# Designing a minibinder against a gamma-glutamylcyclotransferase AIG2-like domain-containing protein

Target sequence: MGRKKYYIAYGSNLSVEQMVCRCPDVKVIGTAVIEDYALLFKGCATIEQREGKKVPVLIWEISPSDEKNLDRYEGYPNFYYKKDLTLTVQMTGTDASQELTAMVYIMDERRRLASPTGYYYKVLADGYEDFGFDKAILEQALVDSVGKRTARVFLNGYQDDCRG

Starting binder: MSPVELAVQIVKQIIQQYKEKDPNLSEEEIKELAKKLFVKFLRRILKRRGNSPSTDKELSEALKELIKAVLSQ

All structures, and the score used to judge each change, are computed rather than measured.

## The two binder helices

Problem: What do Q9K, F41L and R49Y do to the starting binder?

Solution: The predicted effect is strongly negative. Originally, Q9 in helix 1 grazes target V28 and T92. In helix 2, F41 rests against target V16 and D130, while R49 hydrogen-bonds to the backbone of target V20 and P24. The variant cannot be placed reliably, leaving the cause open.

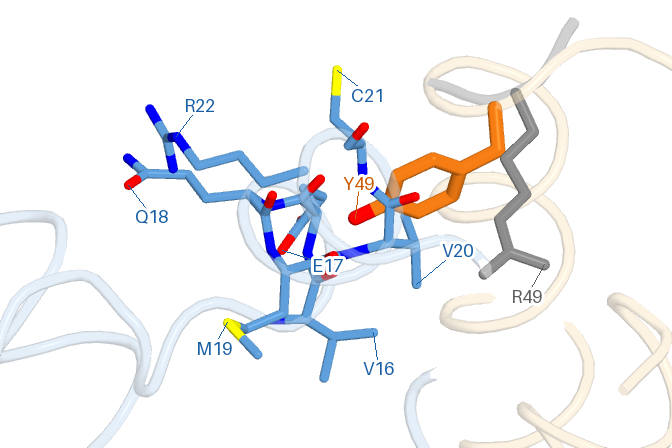
R49Y overlaid on the earlier pose, with the old side chain gray, the new one orange and target residues, including V20, blue. Only one of the repeated predictions is pictured each time, with dashes for its possible hydrogen bonds; the text follows the consensus of the predictions, so the two can differ.

Problem: How do I14M, Q17G and K21A in helix 1 fare?

Solution: The score is essentially unchanged, so the start remains the running best. M14 keeps isoleucine's contacts with target D130 and F131. Hydrogen bonds to target T31 and G132 and salt bridges to D130 disappear, perhaps offset by a new bond from binder Q9 to the backbone of target V28.

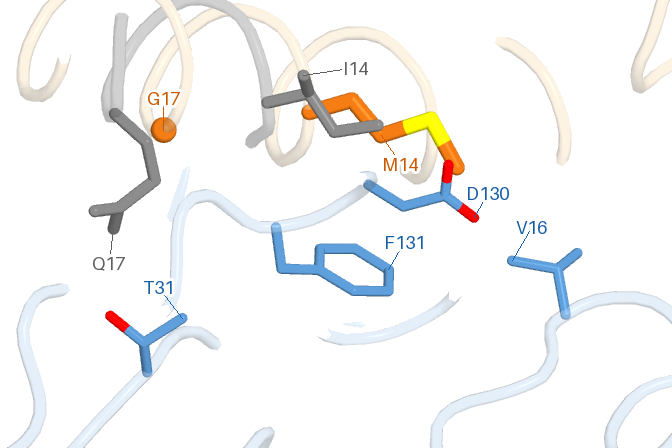
I14M and Q17G beside target T31, D130 and F131.

Problem: What if I14M is paired with R44K?

Solution: The predicted effect is neutral, and neither substitution is kept. M14 again preserves the packing. R44 forms salt bridges with target E17 and D130, whereas K44 only brushes E17. New contacts, from binder Q9 to target V28 and binder Q17 to target F131, may compensate.

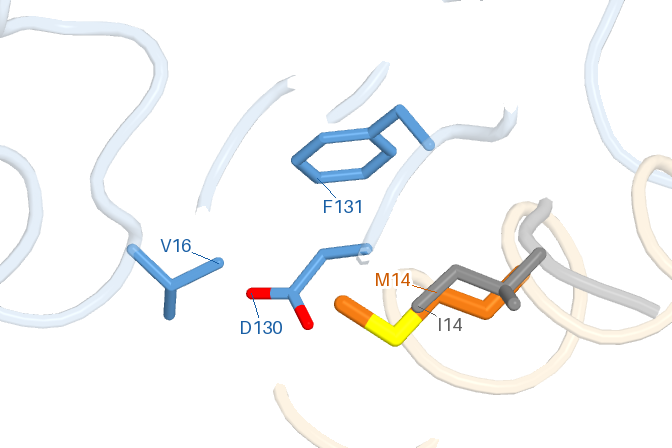
I14M beside target V16, D130 and F131.

## The start of helix 1 and its helix 2 neighbours

Problem: What follows from shortening two adjacent side chains with Q9N and I10V?

Solution: This design is far superior by the score and becomes the running best. N9 lies against target V28 and hydrogen-bonds to its backbone, where Q9 made only glancing contact. V10 keeps target V16 but gives up V28, W60 and F131, and binder L6 now meets target V26. The shorter pair may let the helix settle better, though their contributions cannot be separated.

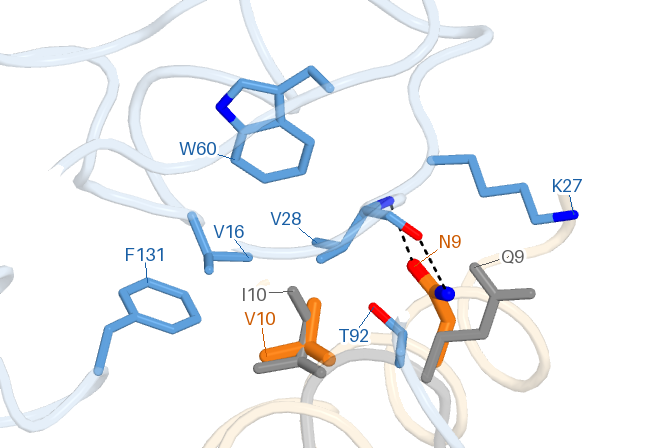
Q9N and I10V among target V16, V28, W60 and F131.

Problem: With N9 and V10 in place, what do M1D and L6Y do?

Solution: They are predicted to impair binding severely. M1 and L6 lie against target K27 and V26, respectively, and no dependable arrangement emerges after the change. Tyrosine may be too bulky here, or aspartate a poor replacement for methionine's nonpolar chain.

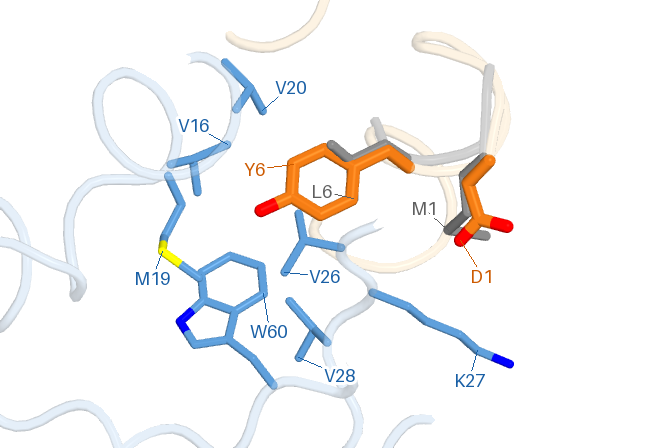
M1D and L6Y overlaid on the earlier pose near target V20, V26 and K27.

Problem: How does the running best respond to L6P and R44G?

Solution: The result is far inferior by the score, and its placement is uncertain. It removes the leucine touching target V26 and the arginine pairing with target E17 and D130. Proline and glycine also tend to destabilize helices.

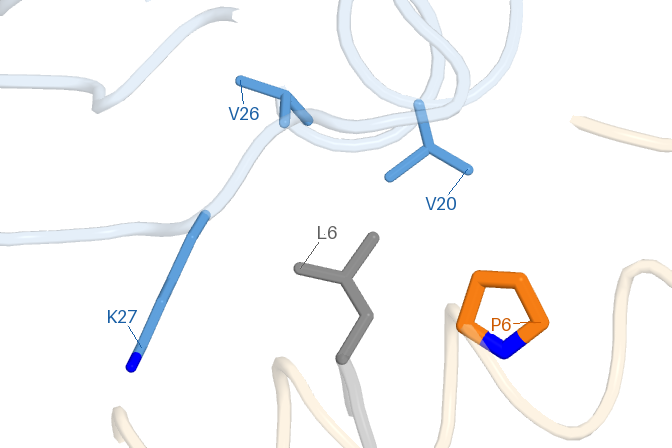
L6P near target V20, V26 and K27.

Problem: What is the effect of N9K with F41L?

Solution: The predicted effect is strongly negative, with no trustworthy pose. Lysine may be too long to reproduce N9's bond to target V28, and leucine may cover target V16 less well than phenylalanine. The first design also carries both substitutions, so neither is isolated.

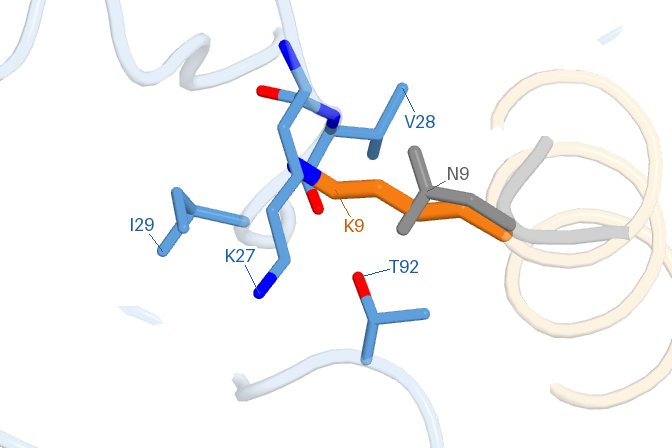
N9K overlaid on the earlier pose beside target K27, V28 and T92.

Problem: What happens with N9D and R44I?

Solution: Predicted binding is greatly impaired. Aspartate resembles asparagine in size but lacks its hydrogen-bond donor, and the bond to target V28 disappears. I44 still touches target E17 but cannot form salt bridges. A new bridge from binder R48 to E17 apparently falls short of compensating.

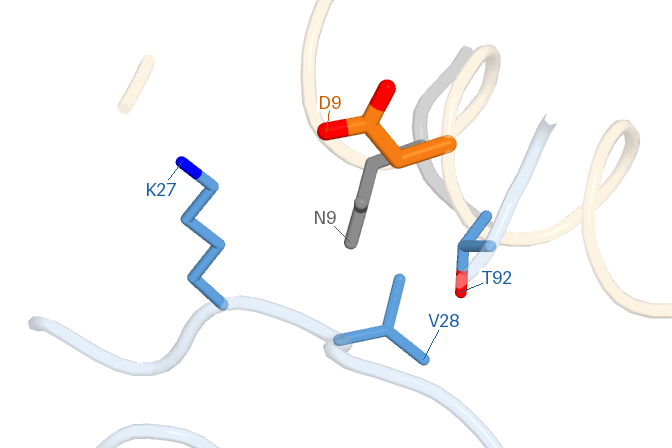
N9D beside target K27, V28 and T92.

## Around target V16, D130 and F131

Problem: What do I14K and K21A do in helix 1?

Solution: The design is far inferior by the score and has no reliable pose. I14 sits against target D130 and F131, and K21 bonds to the backbone of target G132. K21A was tolerated in an earlier combination, so the likelier problem is a charge at position 14, beside an aromatic ring.

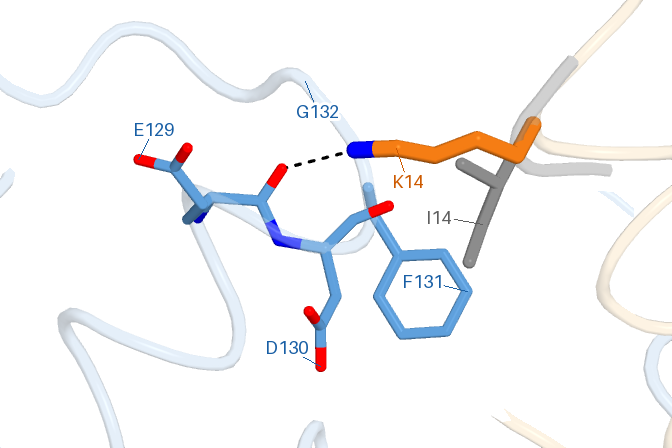
I14K near target D130, F131 and G132.

Problem: How do Q17G and F41Y compare with the running best?

Solution: Their predicted effect is strongly negative. Y41 keeps target V16 and hydrogen-bonds to D130, but G17 loses the bond to target T31, and binder Q16 and K21 lose bonds to the target backbone. Accommodating the extra hydroxyl may disturb helix 1.

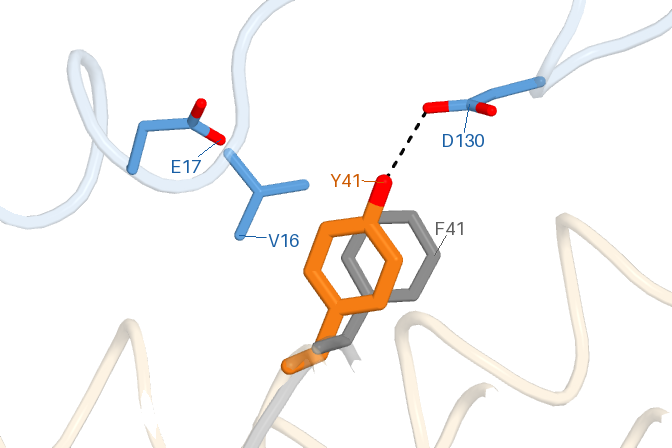
F41Y beside target V16, E17 and D130.

Problem: What comes of L6I with I14A?

Solution: The pair is predicted to impair binding sharply. Position 6 shifts from target V26 to V20, and the small A14 retains target F131 but loses D130. Although helix 1 gains contacts, binder R48 and R49 lose packing against target V20, suggesting that helix 2 sits less snugly.

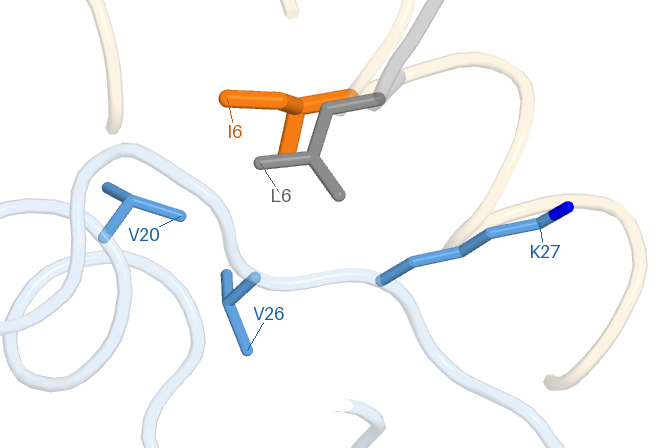
L6I near target V20, V26 and K27.

Problem: What is the combined effect of V10A, Q16N and R44Q?

Solution: It is strongly negative in the prediction, and the binder cannot be positioned with confidence. Each substitution shortens a contacting side chain: V10 meets target V16, Q16 bonds to the backbone of target M91, G93 and T94, and R44 pairs with target E17 and D130. Lost reach or lost charge could be responsible.

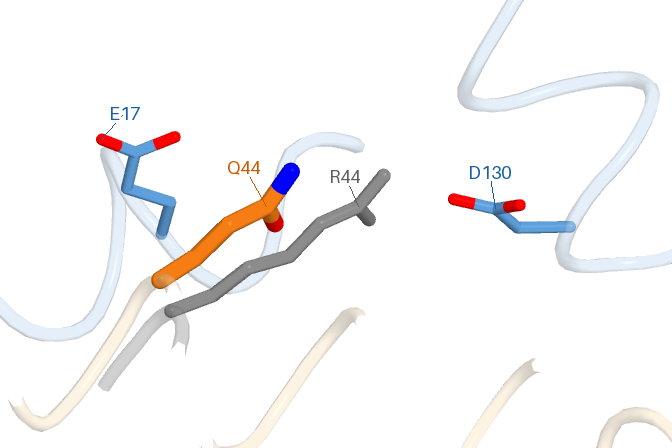
R44Q beside target E17 and D130.

Problem: How do I14W, F41N and R44H fare?

Solution: This design is far inferior by the score, with no convincing pose. All three original residues contact target D130. Tryptophan may crowd target F131, asparagine removes the ring covering target V16, and the mostly neutral histidine is a poor salt-bridge partner.

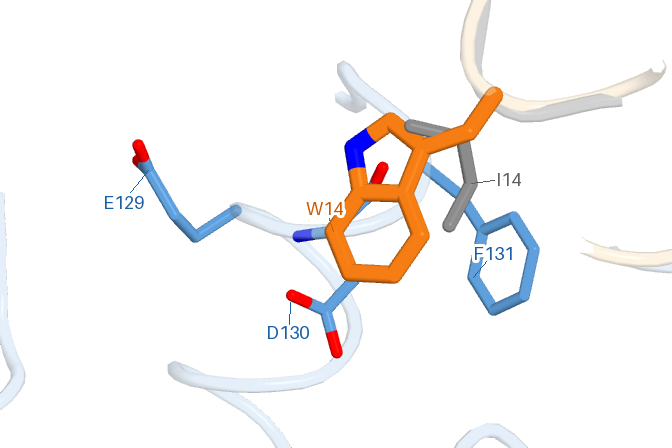
I14W overlaid on the earlier pose near target E129, D130 and F131.

Problem: What do V10M and R44Q do together?

Solution: They are predicted to impair binding greatly. M10 reaches beyond target V16 to V28, W60 and F131, as the starting isoleucine did. Q44 touches target E17 without arginine's salt bridges, though binder K47 gains one to E17. Either the bulk or the lost charge may outweigh the added contacts.

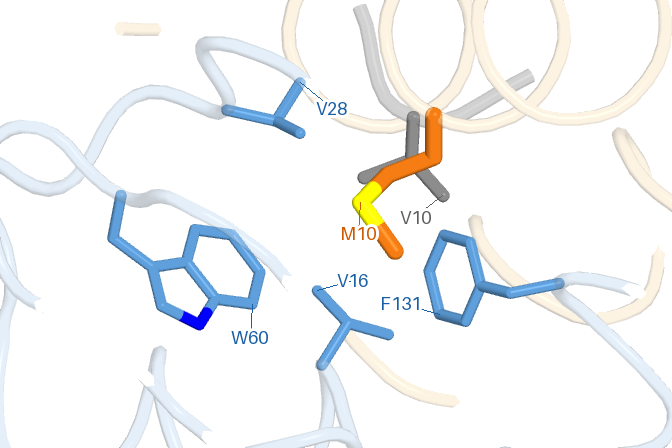
V10M among target V16, V28, W60 and F131.

## Around target T31 and the T92 loop

Problem: What happens when helix 1 receives Q17F and K21R?

Solution: The predicted effect is strongly negative. F17 trades the hydrogen bond to target T31 for packing against T31 and T92, while still touching F131. R21 loses target G132. The binder adopts a different pose, suggesting that the larger side chains fit the previous one poorly.

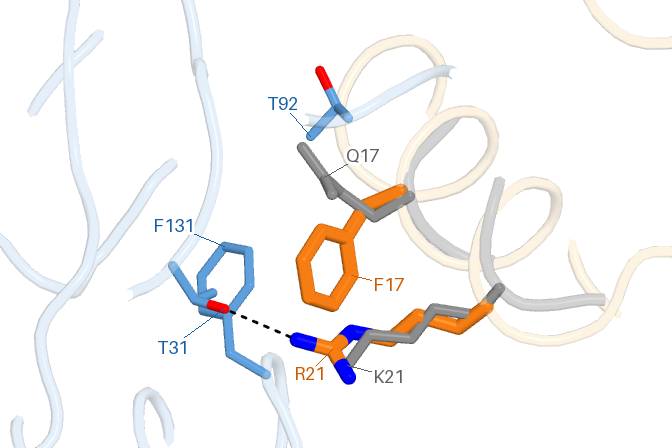
Q17F and K21R near target T31, T92 and F131, with the old binder overlaid on the new pose.

Problem: What about Q16S and R44S?

Solution: The design is inferior by the score. Serine seems too short at both sites: S16 only skims target G93, losing glutamine's backbone bonds, and S44 hardly reaches target E17. Binder R48 picks up a salt bridge to E17.

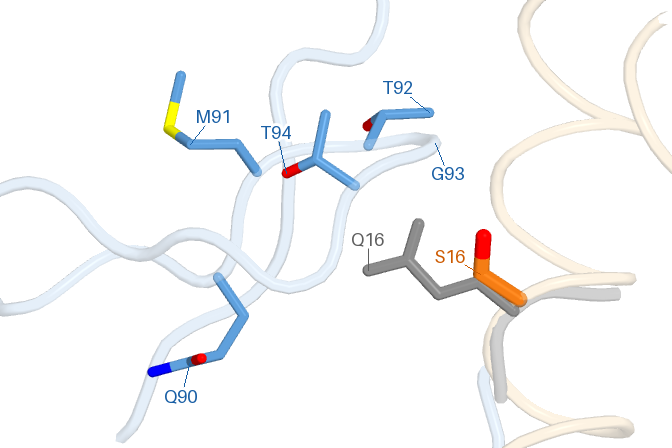
Q16S beside target M91, T92, G93 and T94.

Problem: How do Q17G, Y18R and R44K fare together?

Solution: They are predicted to improve binding, and all three enter the running best. The contacts do not explain why. G17 loses the bond to target T31, K44 only grazes target E17, and neither residue at position 18 makes steady contact. Binder Q13 gains packing against T31, while K21 loses its bond to target G132.

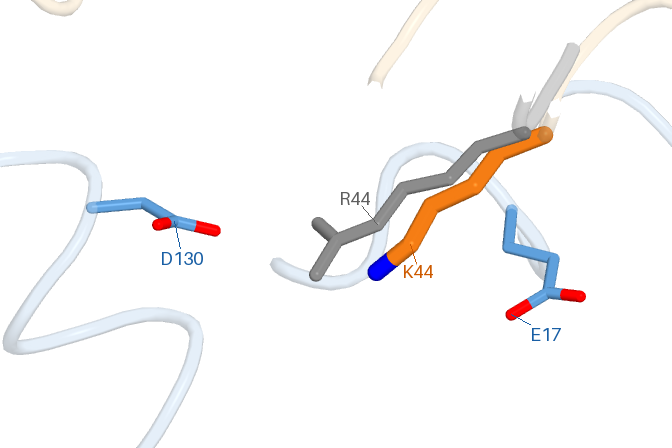
R44K beside target E17 and D130.

Problem: On this new running best, what do M1Q, N9M and F41I do?

Solution: The result is far inferior by the score. Q1 still touches target K27, but M9 exchanges the backbone bond to target V28 for contact with T92, and I41 scarcely reaches target V16. The losses at positions 9 and 41 are the likelier causes.

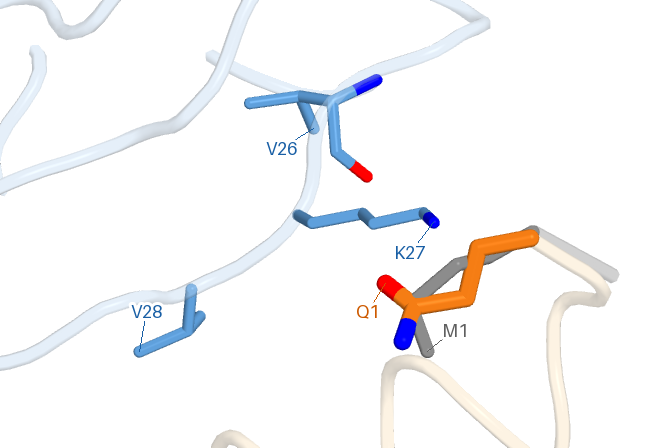
M1Q near target V26, K27 and V28.

Problem: What is the effect of Q13T with I14M?

Solution: The predicted effect is positive, and both are kept. The smaller T13 retains the hydrogen bond to target T92 and packing against V28 and F131, while releasing G30 and T31. M14 keeps target D130 and F131. Binder V10 now reaches target V28, and binder R18 bonds to the backbone of target E129 and D130, suggesting a closer fit of helix 1.

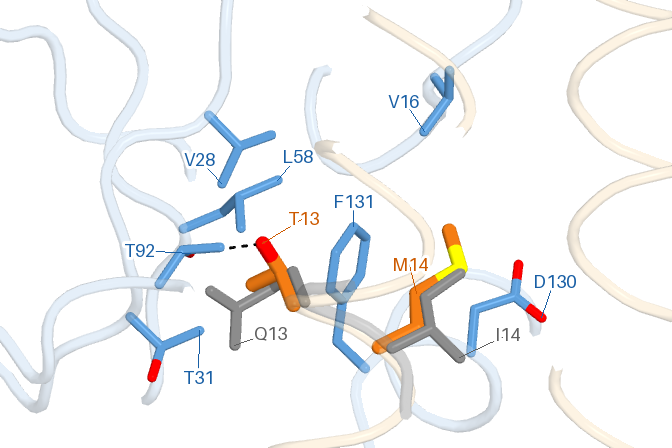
Q13T and I14M among target V28, T92, D130 and F131.

## The whole interface

The best design carries Q9N, I10V, Q13T, I14M, Q17G, Y18R and R44K. It is far superior to the start by the score, and its interface is predicted with confidence.

Final binder: MSPVELAVNVVKTMIQGRKEKDPNLSEEEIKELAKKLFVKFLRKILKRRGNSPSTDKELSEALKELIKAVLSQ

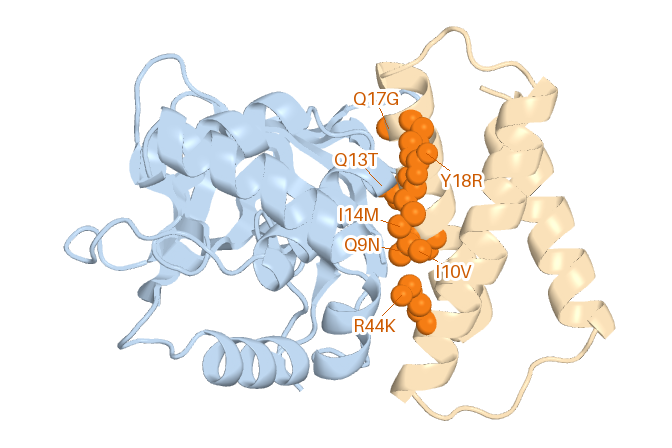
The final complex, with the target pale blue, the binder pale orange and side chains that differ from the start as orange spheres.

Because substitutions were tried in groups, preferences at single positions are inferences. The predictions favor a modestly sized nonpolar face on helix 1: L6 against target V26, V10 against target V16 and V28, and methionine or isoleucine at position 14 against target F131. Around it, they favor polar side chains that reach specific hydrogen-bond partners: N9 to target V28, T13 to target T92, Q16 to target M91 and G93, and R18 to target E129 and D130.

On helix 2, they favor keeping F41 over target V16 and a positive side chain at position 44 near target E17. Binder I45 covers target V16 and V20, K40 and R48 add salt bridges to target D130 and E17, and R49 bonds to the backbone of target P24.

The predictions disfavor combinations that replace binder L6, N9, Q16 or F41, remove the charge at position 44, or put a charged, tiny or very bulky residue at position 14.